A binder for this site on the endoribonuclease YbeY from Pongo abelii has to cover a chemically mixed surface, where aliphatic and aromatic side chains from helix, strand and loop lie among charged ones. Burying the greasy groups pays only if the polar groups nearby keep their water or find new partners.

The target sequence was: MSLVIRNLQRVIPIRRAPLRSKIEIVRRILGVQKFDLGIICVDNKNIQHINRIYRDRNVPTDVLSFPFHEHLKAGEFPQPDFPDDYNLGDIFLGVEYIFHQCQENEDYNDVLTVTATHGLCHLLGFTHSTEAEWQQMFQKEKAVLDELGRRTGTRLQPLTRGLFGGS

The 64-residue minibinder began as: EDIMLLAFRAILRKAENRPGESLEEKIARLERILREAFPDLDPNSREGRKAMRAAEIHARDLFR

Backbone model:
């Protein structure tokens, strides 16, 4: 029942303790604090390589999620039969990619937190393949980030934008 | 630290232990899982050999 954050890159300075603190709050808000969670911070080269062999996309990205429980519907929590199955899976966080995508008016550590929260929602079965799924995920992310912001004194915006596909 | 090994382990962690499987059957099943998850991985490359060894190690851990 732990959150493990591994920093496996040296391109961007990362302070694991602040990130851990915020994601522990996110886990409590989501009610999944009893589940193991891994976050692995990687550079562009390595997340691009993983993305190529996992998703057939040879580009860096902000996050890749490897869920332990693959059959969850959004809004359902895993109900494991065995203690060893209290695991949400792993998030590979593209910290170099996020750094270079970060706008001047954004706090990098906040964008890291928002991106990790987005990945955690994917581990819980949220997707954005349809408009309804986009709305459901956006509503979930916003609720979590609003509450996190209230507890930490910040304003946070979801990554799930363009929920209606634009036009 | 080997980041690709962590990605292979993330996939292998999802595999159920099947108590009636022999060790050889577990190894073959986990290798198939990795090949399906990473279809462009050449099994004869250095990286592909690492993936197959990760499957074998994981299978031995499950078998114990």
């Amino acid at each position: 029942m732990s959150l493990v954050i591994r920093n496996l890159q040296r391109v961007i300075p990362i302070r694991r303790a602040p990130l851990r603190s915020k994601i522990e709050i996110v886990r409590r808000i989501l009610g999944v604090q009893k589940f193991d969670l891994g976050i692995i911070c990687v550079d562009n080269k390595n997340i691009q390589h993983i993305n190529r062999i996992y998703r057939d996309r040879n580009v860096p990205t902000d996050v890749l999620s490897f869920p332990f429980h693959e059959h969850l519907k959004a809004g359902e929590f895993p109900q494991p039969d065995f203690p060893d199955d209290y695991n949400l899976g792993d998030i590979f966080l593209g910290v170099e990619y996020i750094f270079h995508q970060c706008q001047e008016n954004e706090d990098y550590n906040d964008v890291l937190t928002v991106t990790a929260t987005h990945g955690l929602c994917h581990l819980l079965g949220f997707t954005h393949s349809t408009e309804a799924e986009w709305q459901q995920m956006f509503q979930k992310e916003k609720a979590v980030l609003d509450e996190l912001g209230r507890r930490t004194g910040t304003r946070l915006q979801p990554l799930t934008r363009g929920l209606f596909g634009g036009s | 630290e080997d980041i690709m090994l962590l990605a292979f382990r993330a996939i292998l962690r999802k595999a159920e232990n099947r108590p009636g499987e022999s060790l050889e059957e577990k190894i073959a099943r986990l290798e198939r899982i990795l090949r399906e998850a990473f279809p462009d991985l050449d099994p004869n490359s250095r990286e592909g050999r690492k993936a197959m060894r990760a499957a074998e190690i994981h299978a031995r851990d499950l078998f114990r």

All structures and binding changes here were computed, and none was measured at the bench. Each design was made from the best one so far, the incumbent, and compared with it.

The first design changed K to R at position 14, in the binder's first helix. The lysine had no contacts to speak of, since the starting binder could not be placed reliably. The arginine form was predicted to perform far better and became the incumbent. R14 lay against the target's F68 and E70, made a salt bridge with E70 and hydrogen-bonded to the backbone of P67. A guanidinium can serve a carboxylate and a carbonyl together, which probably anchored the helix.

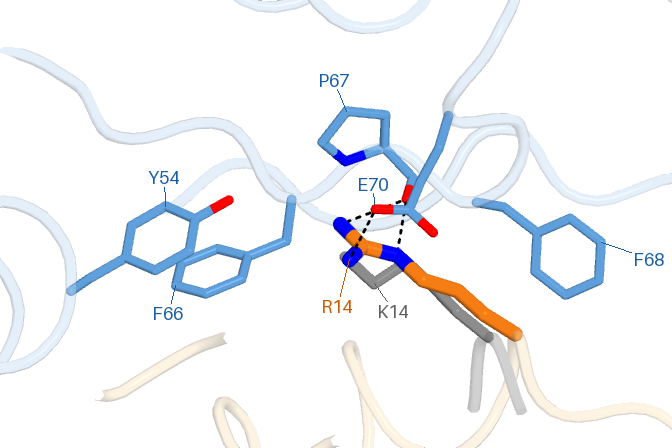
K to R at position 14 near the target's P67, F68 and E70, with the old side chain gray, the new one orange and target residues blue. The close-ups each come from a single predicted structure, whose polar contacts are dashed; the discussion ignores those that don't recur across predictions.

Next came I to A at position 3, where the isoleucine had touched the target's L8, V42, N46 and F92. Predicted affinity stood above the incumbent's, and the replacement was kept. Alanine touched only N46, so lost contact does not account for the gain. Perhaps the branched side chain had kept the helix from seating well.

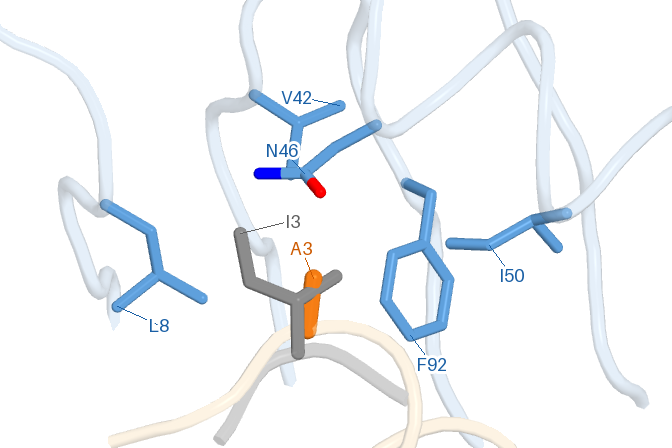
I to A at position 3, with the target's L8, V42, N46 and F92.

A to M at position 37, in the second helix, replaced an alanine that grazed the target's I53 and Y54. The result was a large predicted loss of affinity. Methionine found no stable partner. Although the binder's F8 gained I53, its R14 lost the bond to P67 and its F38 left F66, suggesting that the added bulk disturbed the neighbouring structure.

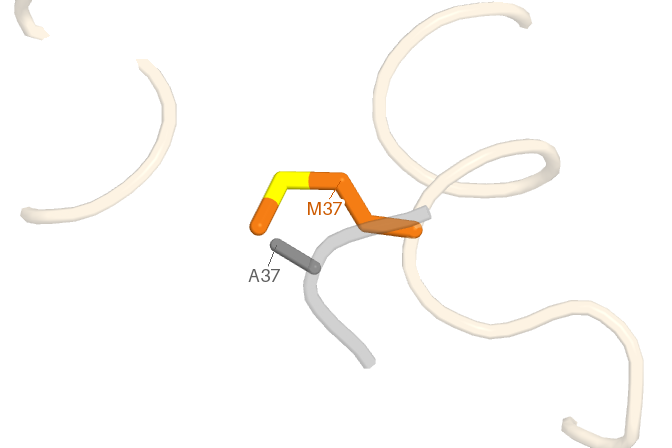
A to M at position 37, with no target residue close enough to draw.

The following design combined D to G at position 40 with E to D at position 47. The loop residue D40 had sat near the target's like-charged D56, while E47, in the third helix, had touched and hydrogen-bonded to the target's H49. This sequence was predicted to bind far more tightly, and both replacements were carried forward. G40 made a backbone-to-backbone hydrogen bond with I53, D47 kept H49 and added I53, and the binder's L41 also reached I53. Relief of repulsion and a closer approach are plausible reasons, but the credit cannot be divided between the replacements.

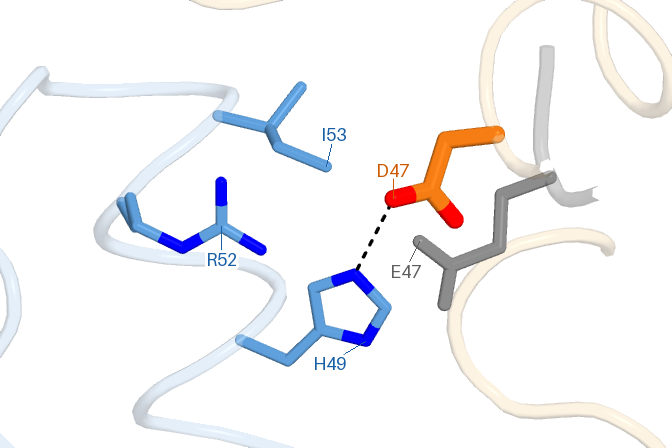
E to D at position 47, with the target's H49, R52 and I53.

R to Y at position 14 removed the arginine that engaged the target's P67, F68 and E70. The tyrosine form was predicted to perform far worse. It still met F68 and hydrogen-bonded to E70, but the salt bridge and backbone bond were gone. Elsewhere the binder's A7 gained I50 and its L41 lost I53. A neutral phenol was apparently a poor substitute for the guanidinium.

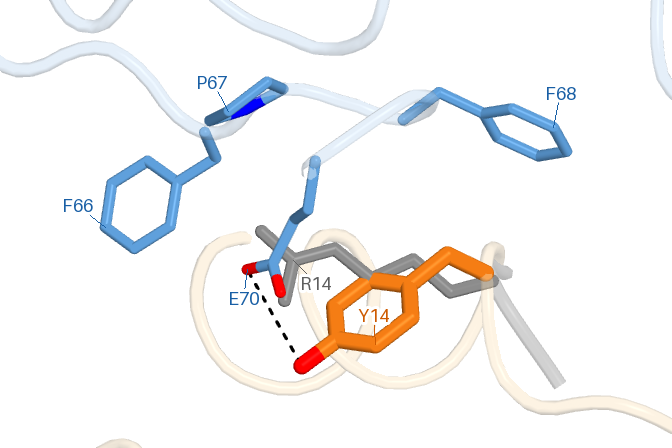
R to Y at position 14, with the target's F66, P67, F68 and E70.

L to V at position 6 shortened a side chain resting on the target's I40 and F92. Computed affinity stood about level with the incumbent's, and leucine stayed. Valine reached both partners, so this hydrophobic patch seemed to accept either length.

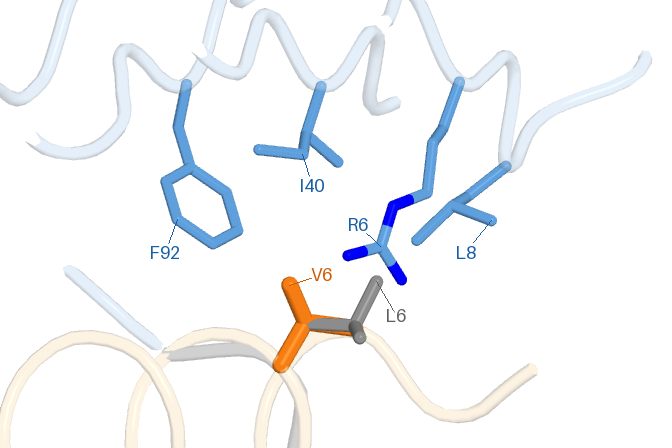
L to V at position 6, with the target's R6, L8, I40 and F92.

D to I at position 47 replaced the aspartate that hydrogen-bonded to the target's H49 and touched I53. This variant brought a predicted loss of affinity. Isoleucine only brushed I53 and could not bond to the histidine, which suggests that the polar interaction was worth more here than added hydrocarbon.

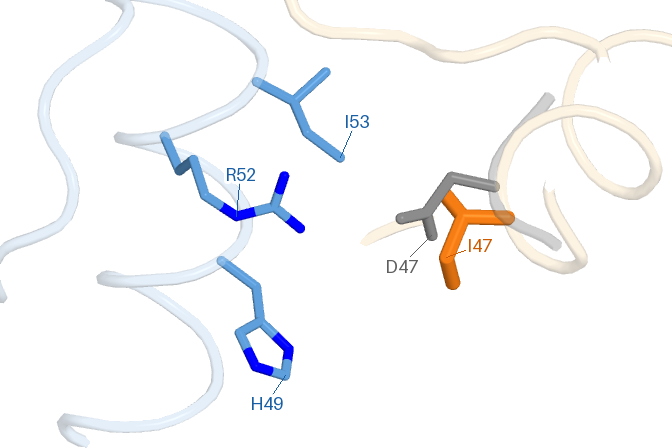
D to I at position 47, with the target's H49, R52 and I53.

Another design changed A to L at position 37, where alanine now just skimmed the target's Y54. The leucine-containing sequence was predicted to bind far more loosely. L37 made no lasting contact, and the binder's L41 came away from I53. As with methionine, a larger side chain seemed to unsettle the adjoining loop.

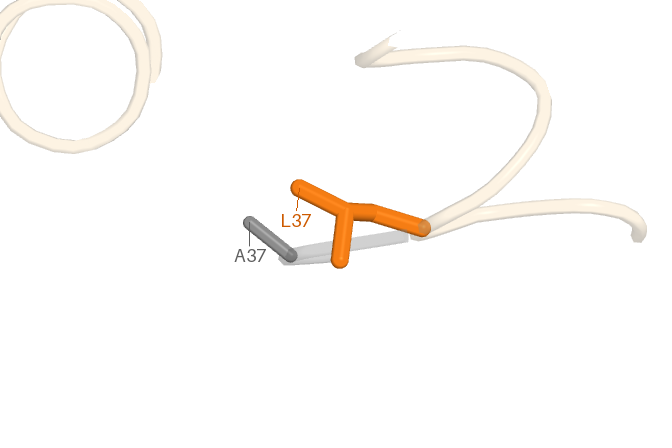
A to L at position 37, with no target residue within drawing range.

Within that loop, L to K at position 41 replaced a leucine lying against the target's I53. In the prediction, the lysine form performed far worse. K41 had no persistent partner, the binder's G40 lost its backbone bond, and its A7 exchanged F66 for I50. Leucine had probably both covered I53 and helped hold the loop in position, jobs that suit a charged side chain poorly.

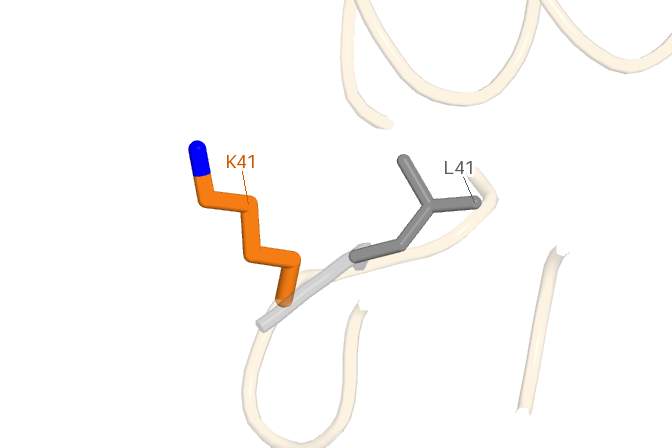
L to K at position 41, with the old binder laid onto the new pose and no target residue near enough to draw.

M to Y at position 4 was then paired with R to K at position 14. Methionine had touched the target's I50 and I53, and arginine its P67, F68 and E70. Modelled affinity fell far below the incumbent's. The binder shifted, putting Y4 on the target's L8 and K14 on Y54 and F66. Lysine kept the E70 salt bridge but lacked the P67 bond, while the binder's L6 lost F92 and its D47 lost I53 and the bond to H49. Either replacement could have driven the move.

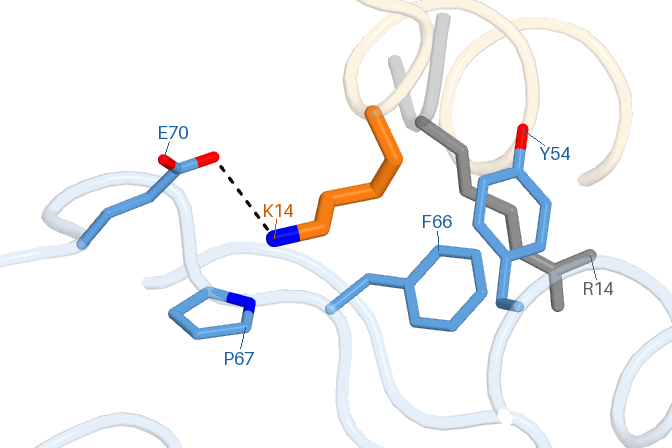
R to K at position 14, with the old binder laid onto the new pose beside the target's Y54, F66, P67 and E70.

A to R at position 7 replaced an alanine set against the target's F66 and F92. A large loss of affinity was predicted, and the binder could no longer be docked with confidence. With no new contacts to read, the likeliest explanation is that a long, charged side chain could not be buried against those rings.

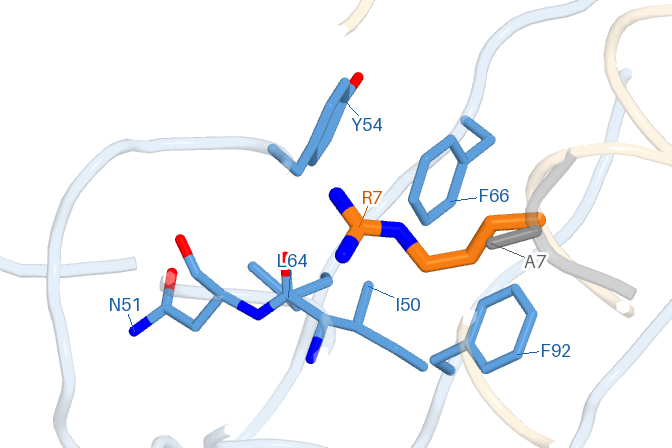
A to R at position 7, with the variant laid onto the earlier pose among the target's I50, Y54, F66 and F92.

I to Y at position 11 came together with G to L at position 40. Isoleucine had touched the target's F66, and glycine had made the backbone bond to I53. This sequence was expected to bind far more loosely, and its placement was also uncertain. Tyrosine may have crowded F66, or leucine may have resisted a loop conformation open to glycine, but the two were not tested apart.

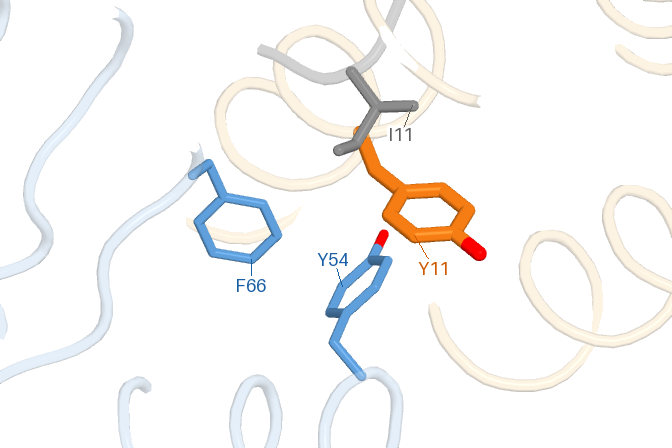
I to Y at position 11, with the target's Y54 and F66.

The next design joined R to E at position 14 with A to R at position 37, replacing the partner of the target's P67, F68 and E70 and the alanine that grazed Y54. This form was predicted to perform far worse. The binder moved, neither new residue held a contact, and its L41 lost I53. Glutamate would be expected to repel E70, though bulk at position 37 was an equally credible cause.

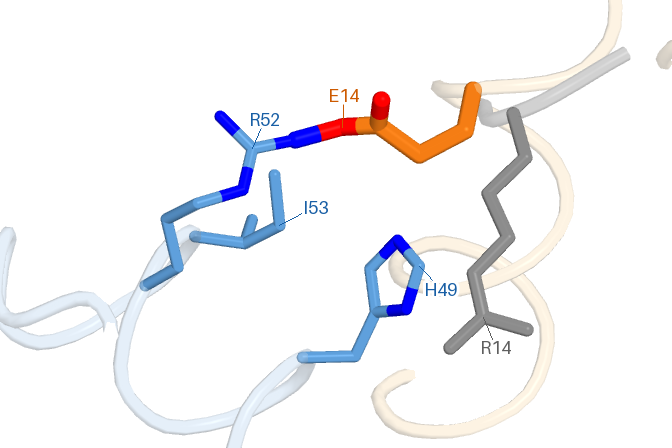
R to E at position 14, with the old binder laid onto the new pose near the target's H49, R52 and I53.

A to F at position 37 put a ring in place of the same alanine beside the target's Y54. Predicted affinity stood far below the incumbent's. Phenylalanine did reach the target, at E70, but the binder's E1 lost its salt bridge with the target's R6. A ring offers a carboxylate little, and its size probably disturbed the fit.

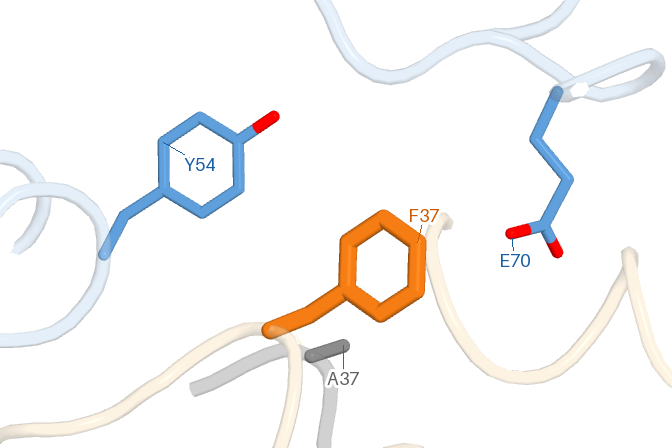
A to F at position 37, with the target's Y54 and E70.

R to K at position 13 replaced an arginine that touched the target's F68 and formed a salt bridge with D90. The prediction was for roughly equal affinity, and the incumbent was retained. Lysine preserved both interactions, so a positive charge on a long stem appeared sufficient here.

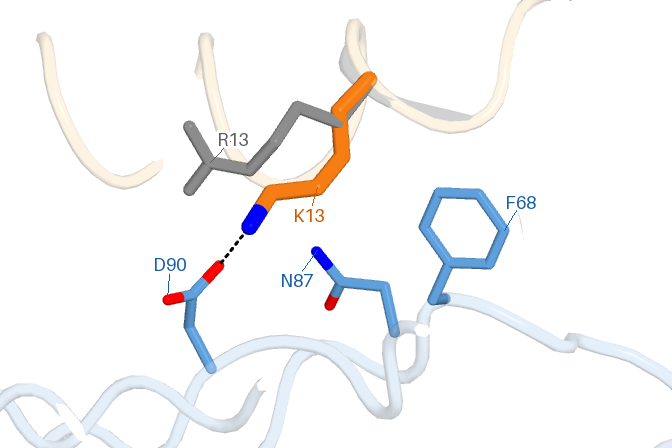
R to K at position 13, with the target's F68, N87 and D90.

P to R at position 39 replaced a loop proline in slight contact with the target's I53 and Y54. The arginine-containing sequence was predicted to bind far more loosely. R39 lay on Y54, as did the binder's A7 and I11, and A7 also gained I50. However, its M4 left I50 and I53, and its E1 lost the target's R6. Proline may have kept the loop in a shape that let the first helix sit properly.

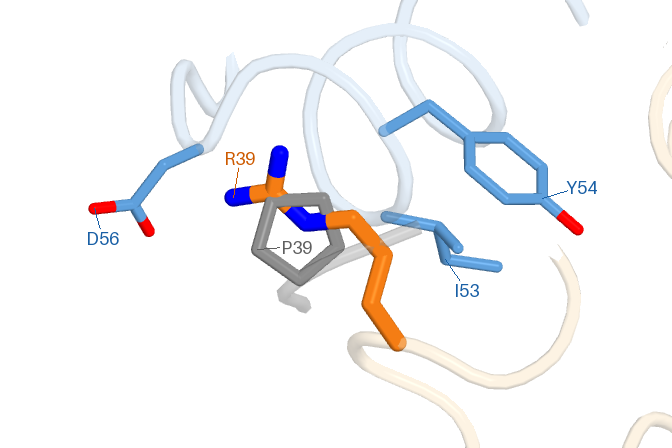
P to R at position 39, with the target's I53, Y54 and D56.

A to W at position 3 was combined with I to T at position 11, where the old residues had touched the target's N46 and F66, respectively. This form performed far worse in the prediction. Tryptophan spread across the target's L8, Q9, C41, V42 and N46, while threonine scarcely reached F66. The binder's L6 lost the target's I40, and its R14 lost the bond to P67. Bulk at position 3 may have propped the helix up, although weaker packing at position 11 could also be responsible.

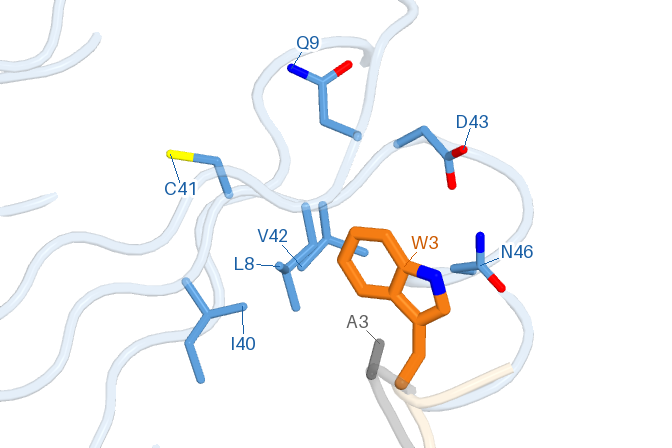
A to W at position 3, with the target's L8, Q9, C41, V42 and N46.

M to V at position 4 was paired with R to Y at position 14, replacing the side chains that met the target's I50 and I53 and its P67, F68 and E70. Computed affinity lay far below the incumbent's. Valine touched H49 instead, and tyrosine rested on F68 and E70 without polar bonds. The binder's A7 gained I50, its F8 gained I53 and its D47 formed a salt bridge with R52, evidently without compensating. Tyrosine alone had already been costly, so the effect of valine remained unclear.

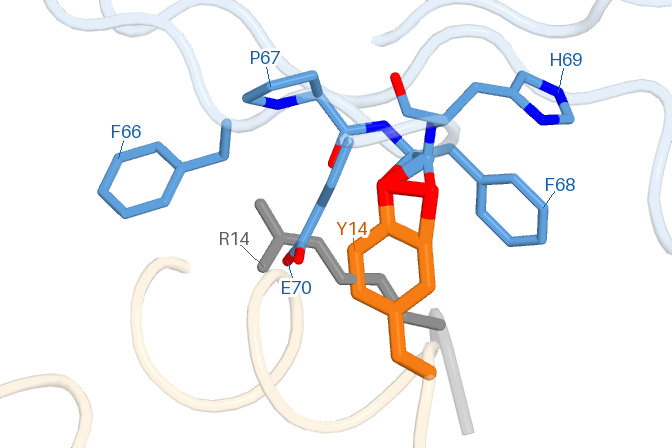
R to Y at position 14, with the target's P67, F68, H69 and E70.

The best design overall therefore carried I to A at position 3, K to R at position 14, D to G at position 40 and E to D at position 47. It had a confidently modelled interface and was predicted to bind far better than the start.

Its sequence was: EDAMLLAFRAILRRAENRPGESLEEKIARLERILREAFPGLDPNSRDGRKAMRAAEIHARDLFR

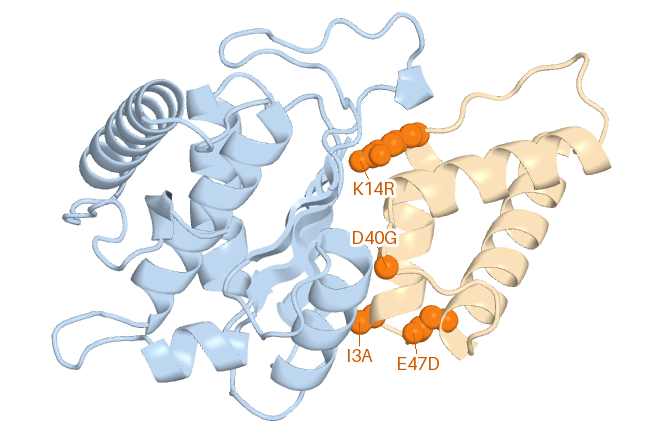
The final complex, with the target pale blue, the binder pale orange and side chains that differ from the start as orange spheres.

The predictions favor a first helix that presents a close-fitting nonpolar face to this target. Alanine suits position 3 beside the target's N46, and positions 7 and 10 against F66. Leucine or valine at position 6 covers the target's I40 and F92, while the binder's M4 meets I50 and I53 and its I11 meets F66. Charges flank that face: the binder's E1 pairs with the target's R6, arginine or lysine at position 13 pairs with D90, and arginine is preferred at position 14, where it engages both E70 and the P67 backbone.

Around the target's I53, the models favor proline at position 39, glycine at 40 and leucine at 41, with the binder's F38 over I53, Y54 and F66 and a hydrogen-bonding aspartate at 47 facing H49. They argue against enlarging position 37, putting a long charged side chain at 7 or 41, and probably placing an acid near the target's D56. Larger side chains that added contacts locally tended to cost others elsewhere, with a loss of predicted affinity.